Editing an antibody Fv against a DsrE family protein

The target was a DsrE family protein from Sulfolobaceae: MKYLISVLTDPTESRSNMAKVAHAILYAIELKKNGHEVLIYFDGGGIKAVENENLRKYIDLVVKEGLIYGACGYCASPSHIGGKEKIEKIGIRLIGNEDNHLGIAELVNEGYYPIIV

The starting antibody Fv: VH: EVQLVESGGDLVKPGGSLKLSCAASGFTFSPNLMSWVRQTPDKRLEWVATILGVGSSTYYPDTVKGRFTISRDNAKNTLYLQMSSLKSEDTAMYYCTRTETGLGKTISAMDYWGQGTSVTVSS VL: NIMMTQSPSSLAVSAGEKVTMNCKSSQSLPPLLAVLISLAWYQQKPGQSPKLLIYWASRRYSGVPDRFTGSGSGTDFTLTISSVQTEDLAVYYCHQEYGLDSNTFGGGTKLEIK

The two are predicted to dock like this:
Amino acid sequence: MKYLISVLTDPTESRSNMAKVAHAILYAIELKKNGHEVLIYFDGGGIKAVENENLRKYIDLVVKEGLIYGACGYCASPSHIGGKEKIEKIGIRLIGNEDNHLGIAELVNEGYYPIIV
Amino acid sequence: EVQLVESGGDLVKPGGSLKLSCAASGFTFSPNLMSWVRQTPDKRLEWVATILGVGSSTYYPDTVKGRFTISRDNAKNTLYLQMSSLKSEDTAMYYCTRTETGLGKTISAMDYWGQGTSVTVSS
Amino acid sequence: NIMMTQSPSSLAVSAGEKVTMNCKSSQSLPPLLAVLISLAWYQQKPGQSPKLLIYWASRRYSGVPDRFTGSGSGTDFTLTISSVQTEDLAVYYCHQEYGLDSNTFGGGTKLEIK
Repeated sequence: MKYLISVLTDPTESRSNMAKVAHAILYAIELKKNGHEVLIYFDGGGIKAVENENLRKYIDLVVKEGLIYGACGYCASPSHIGGKEKIEKIGIRLIGNEDNHLGIAELVNEGYYPIIV
Repeated sequence: EVQLVESGGDLVKPGGSLKLSCAASGFTFSPNLMSWVRQTPDKRLEWVATILGVGSSTYYPDTVKGRFTISRDNAKNTLYLQMSSLKSEDTAMYYCTRTETGLGKTISAMDYWGQGTSVTVSS
Repeated sequence: NIMMTQSPSSLAVSAGEKVTMNCKSSQSLPPLLAVLISLAWYQQKPGQSPKLLIYWASRRYSGVPDRFTGSGSGTDFTLTISSVQTEDLAVYYCHQEYGLDSNTFGGGTKLEIK
């Protein structure tokens, strides 16, 4: 099957939230190793996972496994959550921009089943 | 065609320094995870260093941590290994390796290896 | 420190015979953390660099003949060559990656053809 893991959980808000993001990443790798197509989308407060030092090894693993679809560019823009420059420096592409908040429907229409974390 | 060409191997004395280079061609360099792996005279393979294409994180085993530095120049399609405080145990053929990294198609393995460059650390 | 133990260290067989070689990891992990393990097999022919055969324990890399089969899980893994060909003369290495900061190769199995 095809899965889209949309990470909205902000890992900086609590240790519980950090654990949720870490588990979402482990599940993504597990699903890929079980023959599924998997993409991870960092959205809302979840974009903070990309630059989080405590999640660095997990982010590096999903980069290595080719699982990162991108991060929300609207959410990363300065007028919202911010972090655009750090995400770009890391090399994770931005989906949309300050003027264009893109959703998940396009991927769902391509057959990706969404899992919201 | 994918090519990885190592260079800079030499004879050096213990305590010395050496910088290895790996020129990459035939693929898009910047997204790919790159590593150095060495083969010692007894034919054992030992991982030496890894650098991600995205995020620029680096990883090392304890045996070389603090002595070796992996780096890359994506504009020049080149991987480097700066070695210092060299020991006789560092004598090996040093291979540059690629782990192909791409959206939805990555395998967790070194799918291309260069031909190697020889480093000898001897008094 | 993770150790990878390969056996046998060498073997010789006739063309057409079945060969099985083993790789054992010293590391045991809880099930969910075990997803961070990647097990691969490499072939190194005389005078050549290693080439990838198998990744994720059982998946053949592109262009690898069907006679090569990887299997196993947990700490015990095998590489099987169902009908050995003369061009299969090589040393075979297993490799375990755990996360990104632990990479260990086995000592190798040398395959000779009689």

The site was mostly helical. VH CDR-H2 lay against target Asp60, Val63 and Ile90, while VL CDR-L1 covered the target stretch from Leu26 to Lys33. CDR-H3 and CDR-L3 met around target Lys64. Below, binder residues carry VH or VL, and unlabelled residues belong to the target. Numbering runs sequentially along each chain. All structures and binding outcomes here were computed, and none was measured.

Trial 1. VH Thr101 to Val and VH Thr106 to Ser were tried together in CDR-H3. The first threonine rested against Lys64, and the second grazed Lys32. The pair came out ahead in the prediction and became the current lead. VH Val101 kept the Lys64 contact, while VH Ser106 packed against Glu65 and made a backbone hydrogen bond to Lys32. Valine may suit the hydrocarbon stem of lysine, and serine may let the loop settle closer, but their contributions were not separated.

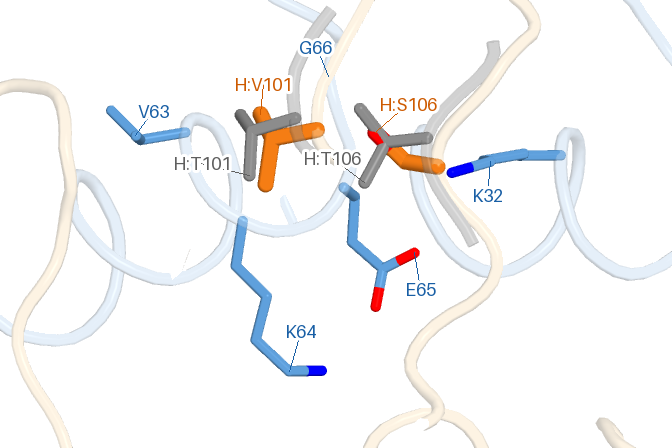
VH Thr101 to Val and VH Thr106 to Ser near Lys32, Lys64 and Glu65, with old side chains gray, new ones orange and target residues blue. Here and below, any dashes link polar atoms that lie close in one sampled model; the discussion ignores those that don't recur across predictions.

Trial 2. VH Val54 to Ser replaced a side chain that lay against Val63, Ile90 and Gly91. Predicted binding was about the same, and the current lead stayed. The serine hydrogen-bonded to the backbone of Lys89 and Ile90, and its neighbours gained bonds to Arg56, while VH Gly55 lost its bond to Ile90. Polar gains apparently balanced the losses.

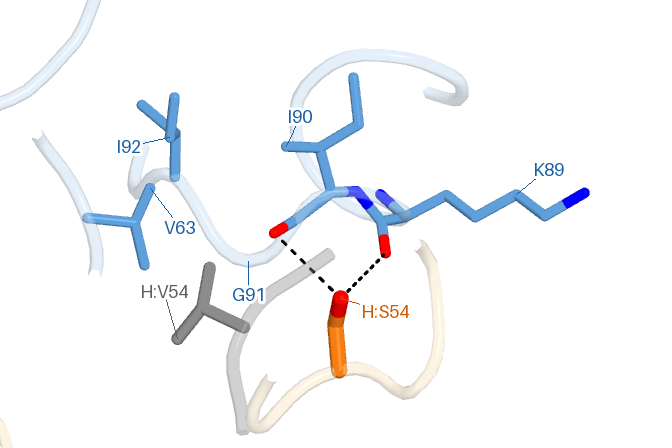
VH Val54 to Ser beside Val63, Lys89, Ile90 and Gly91.

Trial 3. VH Leu33 to Ile altered a CDR-H1 residue that leaned on Lys64. The variant fell behind in the prediction. Isoleucine still touched Lys64, so the contacts did not explain the loss, though branching nearer the backbone may have fitted less well.

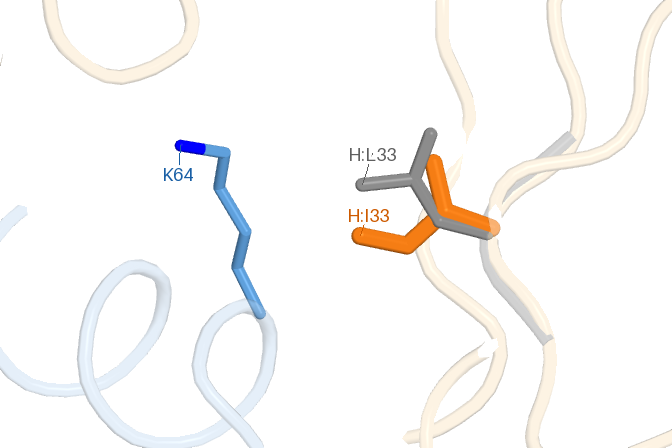
VH Leu33 to Ile next to Lys64.

Trial 4. VL Gly99 to Ile was paired with VL Leu100 to Phe in CDR-L3. The glycine only brushed Leu61 and Lys64, whereas the leucine sat against both and against Asp60. Predicted binding was far weaker than for the current lead. The complex could not be modelled reliably. Enlarging two adjacent residues may have crowded the loop against the helix.

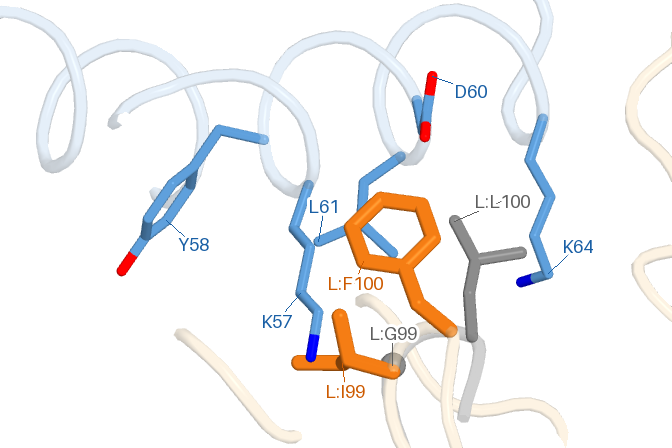
VL Gly99 to Ile and VL Leu100 to Phe, overlaid on the earlier pose near Asp60, Leu61 and Lys64.

Trial 5. VH Tyr59 to Arg came with VH Ser108 to Lys. The tyrosine packed against Asp60 and hydrogen-bonded to it, and the serine bonded to Glu65. This design came out far behind in the prediction, with no dependable placement on the target. Although both new positive charges had acidic partners available, nearby Arg56, Lys57 and Lys64 could have repelled them.

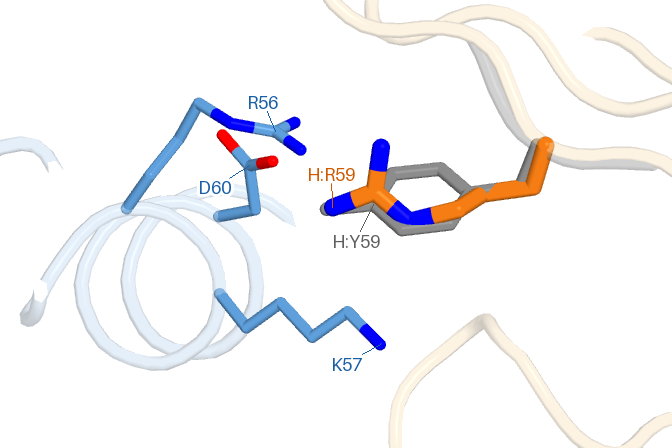
VH Tyr59 to Arg, overlaid on the earlier pose beside Arg56, Lys57 and Asp60.

Trial 6. The edits were VH Leu52 to Phe, VH Ser57 to Thr and VL Gly99 to Ser. The leucine contacted Asp60 and Val63, the serine hydrogen-bonded to Asp60, and the glycine lay just within reach of Leu61 and Lys64. Together they made predicted binding much weaker. The pose was too uncertain to interpret, although extra bulk around Asp60 was one possible cause.

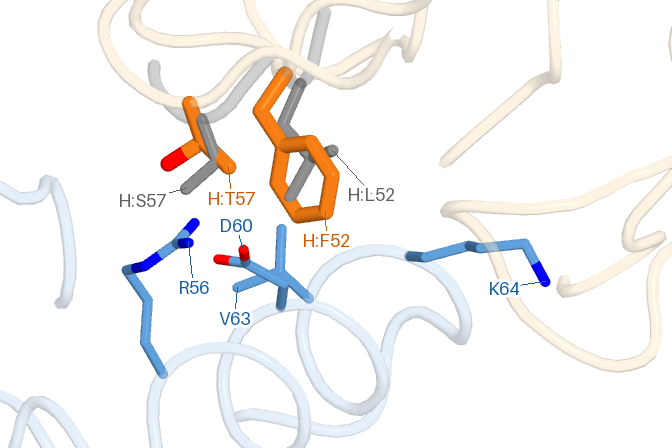
VH Leu52 to Phe and VH Ser57 to Thr, overlaid on the earlier pose near Arg56, Asp60 and Val63.

Trial 7. VH Leu52 to Asn and VL Leu32 to Val changed two leucines, the first touching Asp60 and Val63, the second Leu26 and Tyr27. The prediction put the variant far behind. The asparagine hydrogen-bonded to Asp60, but the shorter valine made no lasting target contact. VH Val54 also left Val63, and VH Gly55 lost its bond to Ile90. One new hydrogen bond probably could not repay the loss of nonpolar packing in two places.

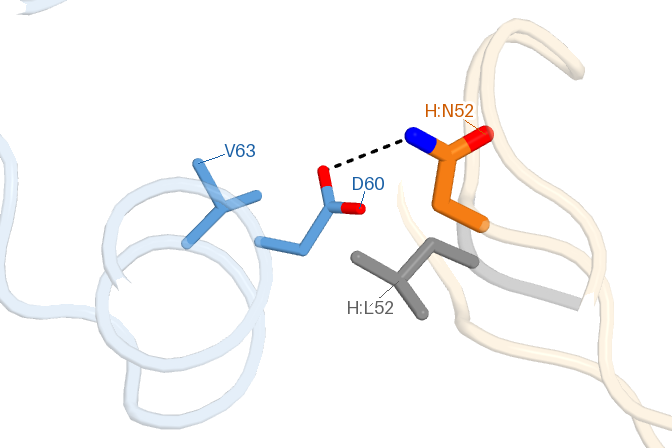
VH Leu52 to Asn beside Asp60 and Val63.

Trial 8. VL Gly99 to Phe put a ring where the glycine had scarcely reached Leu61 and Lys64. Predicted binding was stronger, and this variant became the current lead. The phenylalanine packed against Lys57, Tyr58 and Leu61, and VL Leu100 gained contact with Lys57, although VL Leu36 left Leu61. The ring probably filled unused space over a largely nonpolar patch. As a lone edit, it could take the credit.

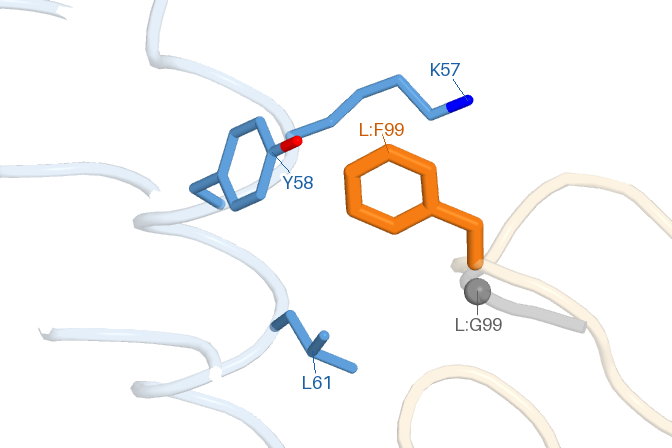
VL Gly99 to Phe beside Lys57, Tyr58 and Leu61.

Trial 9. VH Ser108 to Ala was combined with VL Val35 to Ile. The serine hydrogen-bonded to Glu65. The valine touched Leu26, Ile29 and Glu30 and bonded through its backbone to Lys33. The pair came out behind in the prediction. Alanine hardly reached Lys64 or Glu65, isoleucine lost Ile29, and VH Ser106 lost its bond to Lys32. Either a poorer CDR-L1 fit or a hydrogen bond lost without replacement could have been responsible.

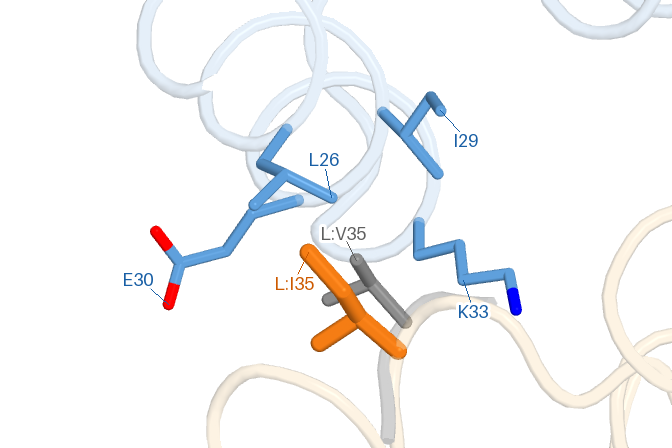
VL Val35 to Ile among Leu26, Ile29, Glu30 and Lys33.

Trial 10. VH Gly55 to Leu accompanied VL Val35 to Met. The glycine made a backbone-to-backbone hydrogen bond with Ile90, and the valine held the contacts just described. Predicted binding was weaker. The leucine kept the Ile90 bond and added packing on Ile59, Asp60 and Ile90, while methionine lay against Glu30 and Lys33 but left Leu26 and Ile29. A compact valine may suit that nonpolar spot better, though the leucine could also have strained its loop.

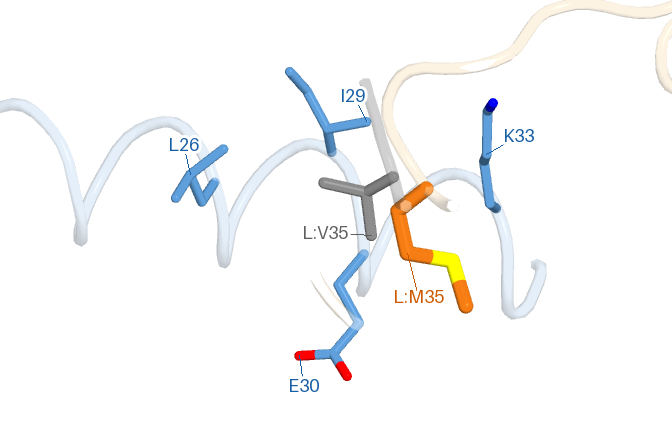
VL Val35 to Met among Leu26, Ile29, Glu30 and Lys33.

Trial 11. VH Ser56 to Ala, VH Gly102 to Gln and VH Ser108 to Gly were made at once. The first position had no persistent target contact, the second skimmed Gly66, and the third bonded to Glu65. The design came out ahead in the prediction and was carried forward as the current lead. The alanine and glutamine added no contacts, but VH Gly108 made a backbone hydrogen bond to Lys64. VH Gly104 bonded to the Gly66 backbone and VL Arg59 to that of Lys33, while VH Ser106 gave up bonds to Lys64 and Gly66. Glycine may have let CDR-H3 reseat itself, but no edit was tested alone.

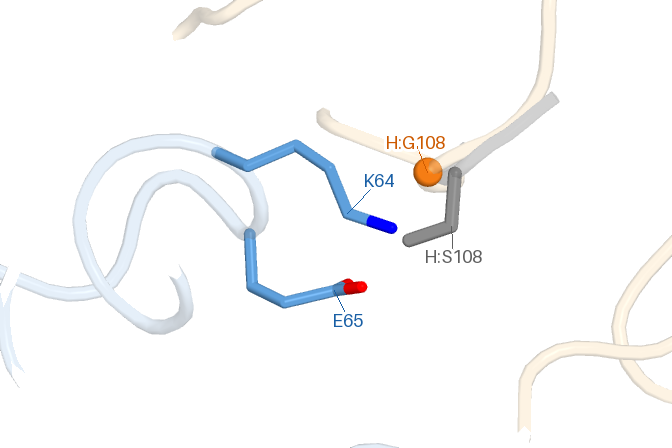
VH Ser108 to Gly near Lys64 and Glu65.

Trial 12. VL Asn103 to Gln lengthened a CDR-L3 residue with no regular target contact. The prediction was essentially level, so the current lead was kept. Glutamine made no lasting contact either, which probably explained the indifference.

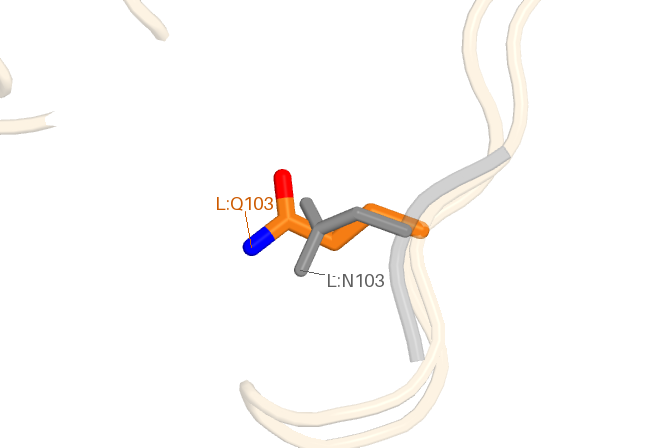
VL Asn103 to Gln, with no target residue close enough to draw.

Trial 13. VH Thr58 to Ile changed a residue in marginal contact with Arg56. Predicted binding hardly moved, and the edit was not retained. Isoleucine found no steady partner, suggesting that this position contributed little.

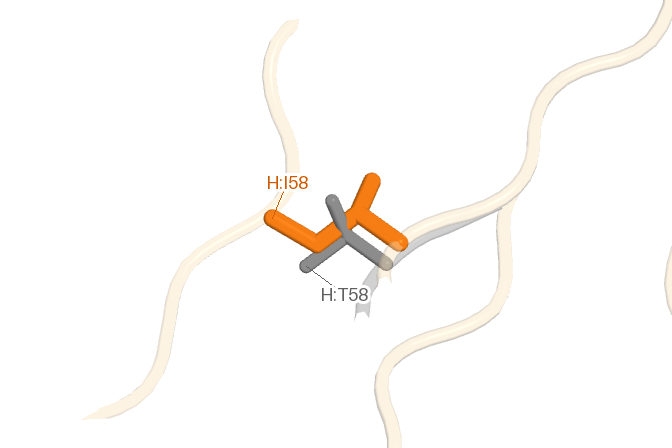
VH Thr58 to Ile, with no target residue within drawing range.

Trial 14. VH Tyr59 to Ile was tried with VL Val35 to His. The tyrosine bonded to and lay against Asp60, while the valine touched Ile29 and Glu30 and kept its backbone bond to Lys33. Predicted binding was far weaker, and no trustworthy pose emerged. Isoleucine has no hydroxyl to offer Asp60, and histidine is bulkier and more polar than valine, so either edit could have done the damage.

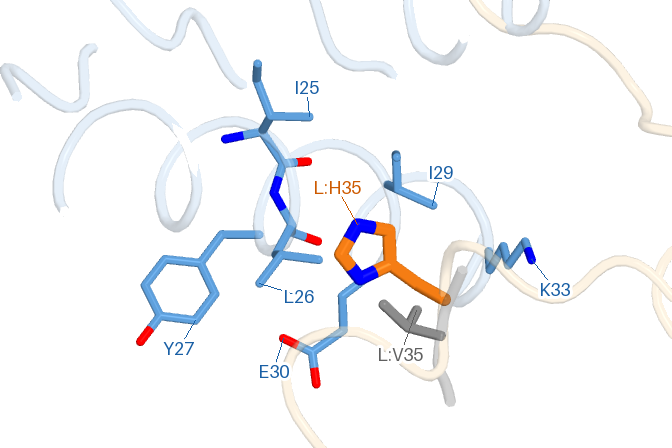
VL Val35 to His, overlaid on the earlier pose near Leu26, Ile29, Glu30 and Lys33.

Trial 15. VL Leu32 to Arg and VL Phe99 to Pro replaced a leucine against Leu26 and Tyr27 and a ring against Lys57, Tyr58 and Leu61. The variant landed far behind in the prediction. Arginine hydrogen-bonded to His23 in place of the old packing, and proline retained only Lys57. Uncovering both nonpolar patches was the likely cost.

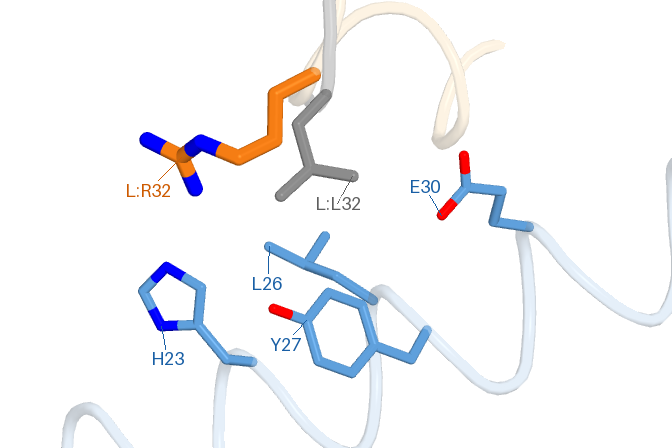
VL Leu32 to Arg near His23, Leu26 and Tyr27.

Trial 16. VH Tyr59 to His came with VH Gly108 to Glu. The tyrosine engaged Asp60, and the glycine backbone bonded to Lys64. Predicted binding weakened sharply. Histidine lost steady contact with the target, glutamate formed a salt bridge with Lys33, and the binder shifted. VH Val101 left Lys64, VL Leu32 left Tyr27, and VL Trp56 left Lys33. The salt bridge apparently could not offset this disruption.

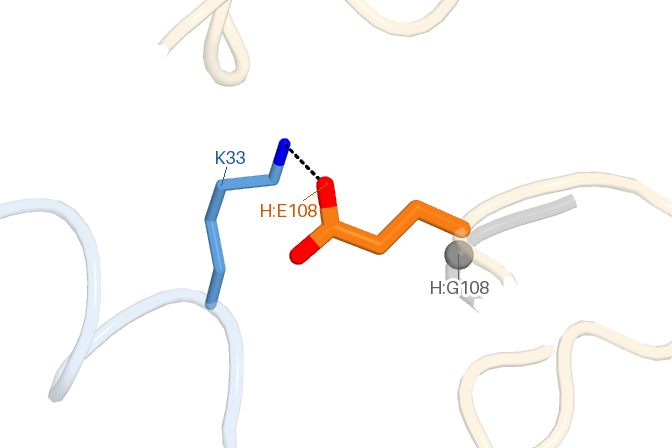
VH Gly108 to Glu near Lys33, with the old binder overlaid on the new pose.

Trial 17. The edits were VH Tyr59 to His, VH Val101 to Tyr and VH Gly108 to Asp. The old tyrosine held Asp60, and the other two residues met Lys64 through packing and a backbone bond. The prediction placed this design far behind the current lead. Histidine only grazed Asp60, and the new tyrosine lay on Gly66 instead of Lys64. Aspartate formed a salt bridge with Lys64 but sat near the like charge of Glu65. Repulsion and lost contacts probably outweighed both that bridge and another between VH Lys105 and Glu37.

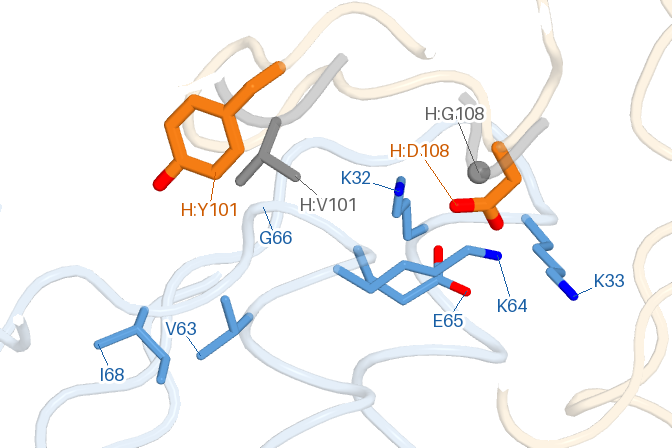
VH Val101 to Tyr and VH Gly108 to Asp near Lys64, Glu65 and Gly66.

The best design overall came from trial 11. It carried VH Ser56 to Ala, VH Thr101 to Val, VH Gly102 to Gln, VH Thr106 to Ser, VH Ser108 to Gly and VL Gly99 to Phe. Its predicted binding was far stronger than that of the starting design, and its interface was modelled with confidence.

The final sequence: VH: EVQLVESGGDLVKPGGSLKLSCAASGFTFSPNLMSWVRQTPDKRLEWVATILGVGASTYYPDTVKGRFTISRDNAKNTLYLQMSSLKSEDTAMYYCTRTEVQLGKSIGAMDYWGQGTSVTVSS VL: NIMMTQSPSSLAVSAGEKVTMNCKSSQSLPPLLAVLISLAWYQQKPGQSPKLLIYWASRRYSGVPDRFTGSGSGTDFTLTISSVQTEDLAVYYCHQEYFLDSNTFGGGTKLEIK

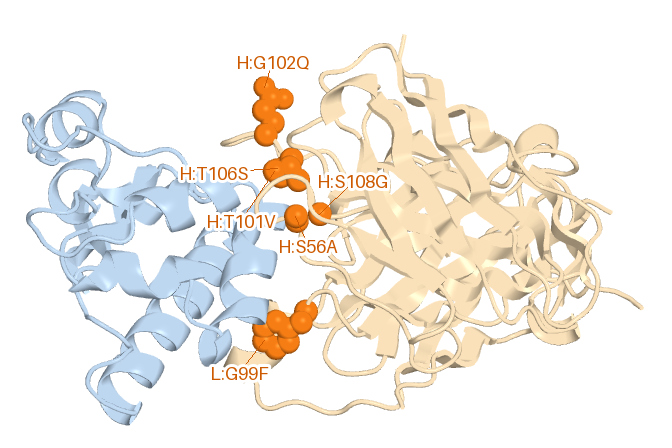
The final complex, with the target pale blue, the binder pale orange and side chains that differ from the start as orange spheres.

The predictions favored surrounding Lys64 with nonpolar side chains at VH Leu33, VH Val101 and VL Leu100, together with a salt bridge from VL Glu97 and a backbone bond from VH Gly108. They favored an aromatic ring at VL position 99, over Lys57, Tyr58 and Leu61, which was the only gain traced to one edit. Around Asp60 and Val63, the preferred designs kept VH Leu52 for packing and VH Ser57 and VH Tyr59 for hydrogen bonds. They also kept aliphatic VL Leu32 and VL Val35 against the Leu26 to Glu30 stretch, and a small VH Ser106 beside Lys32 and Glu65. VH positions 54 and 58 and VL position 103 tolerated the substitutions tried.

The predictions argued against isoleucine at VH position 33. They also disfavored designs that replaced VH Tyr59, VH Leu52, VL Leu32 or VL Val35, or put a charge at VH position 108, although those edits always came with others. On this charged surface, the predictions favored close packing and backbone hydrogen bonds over new salt bridges that came at their expense.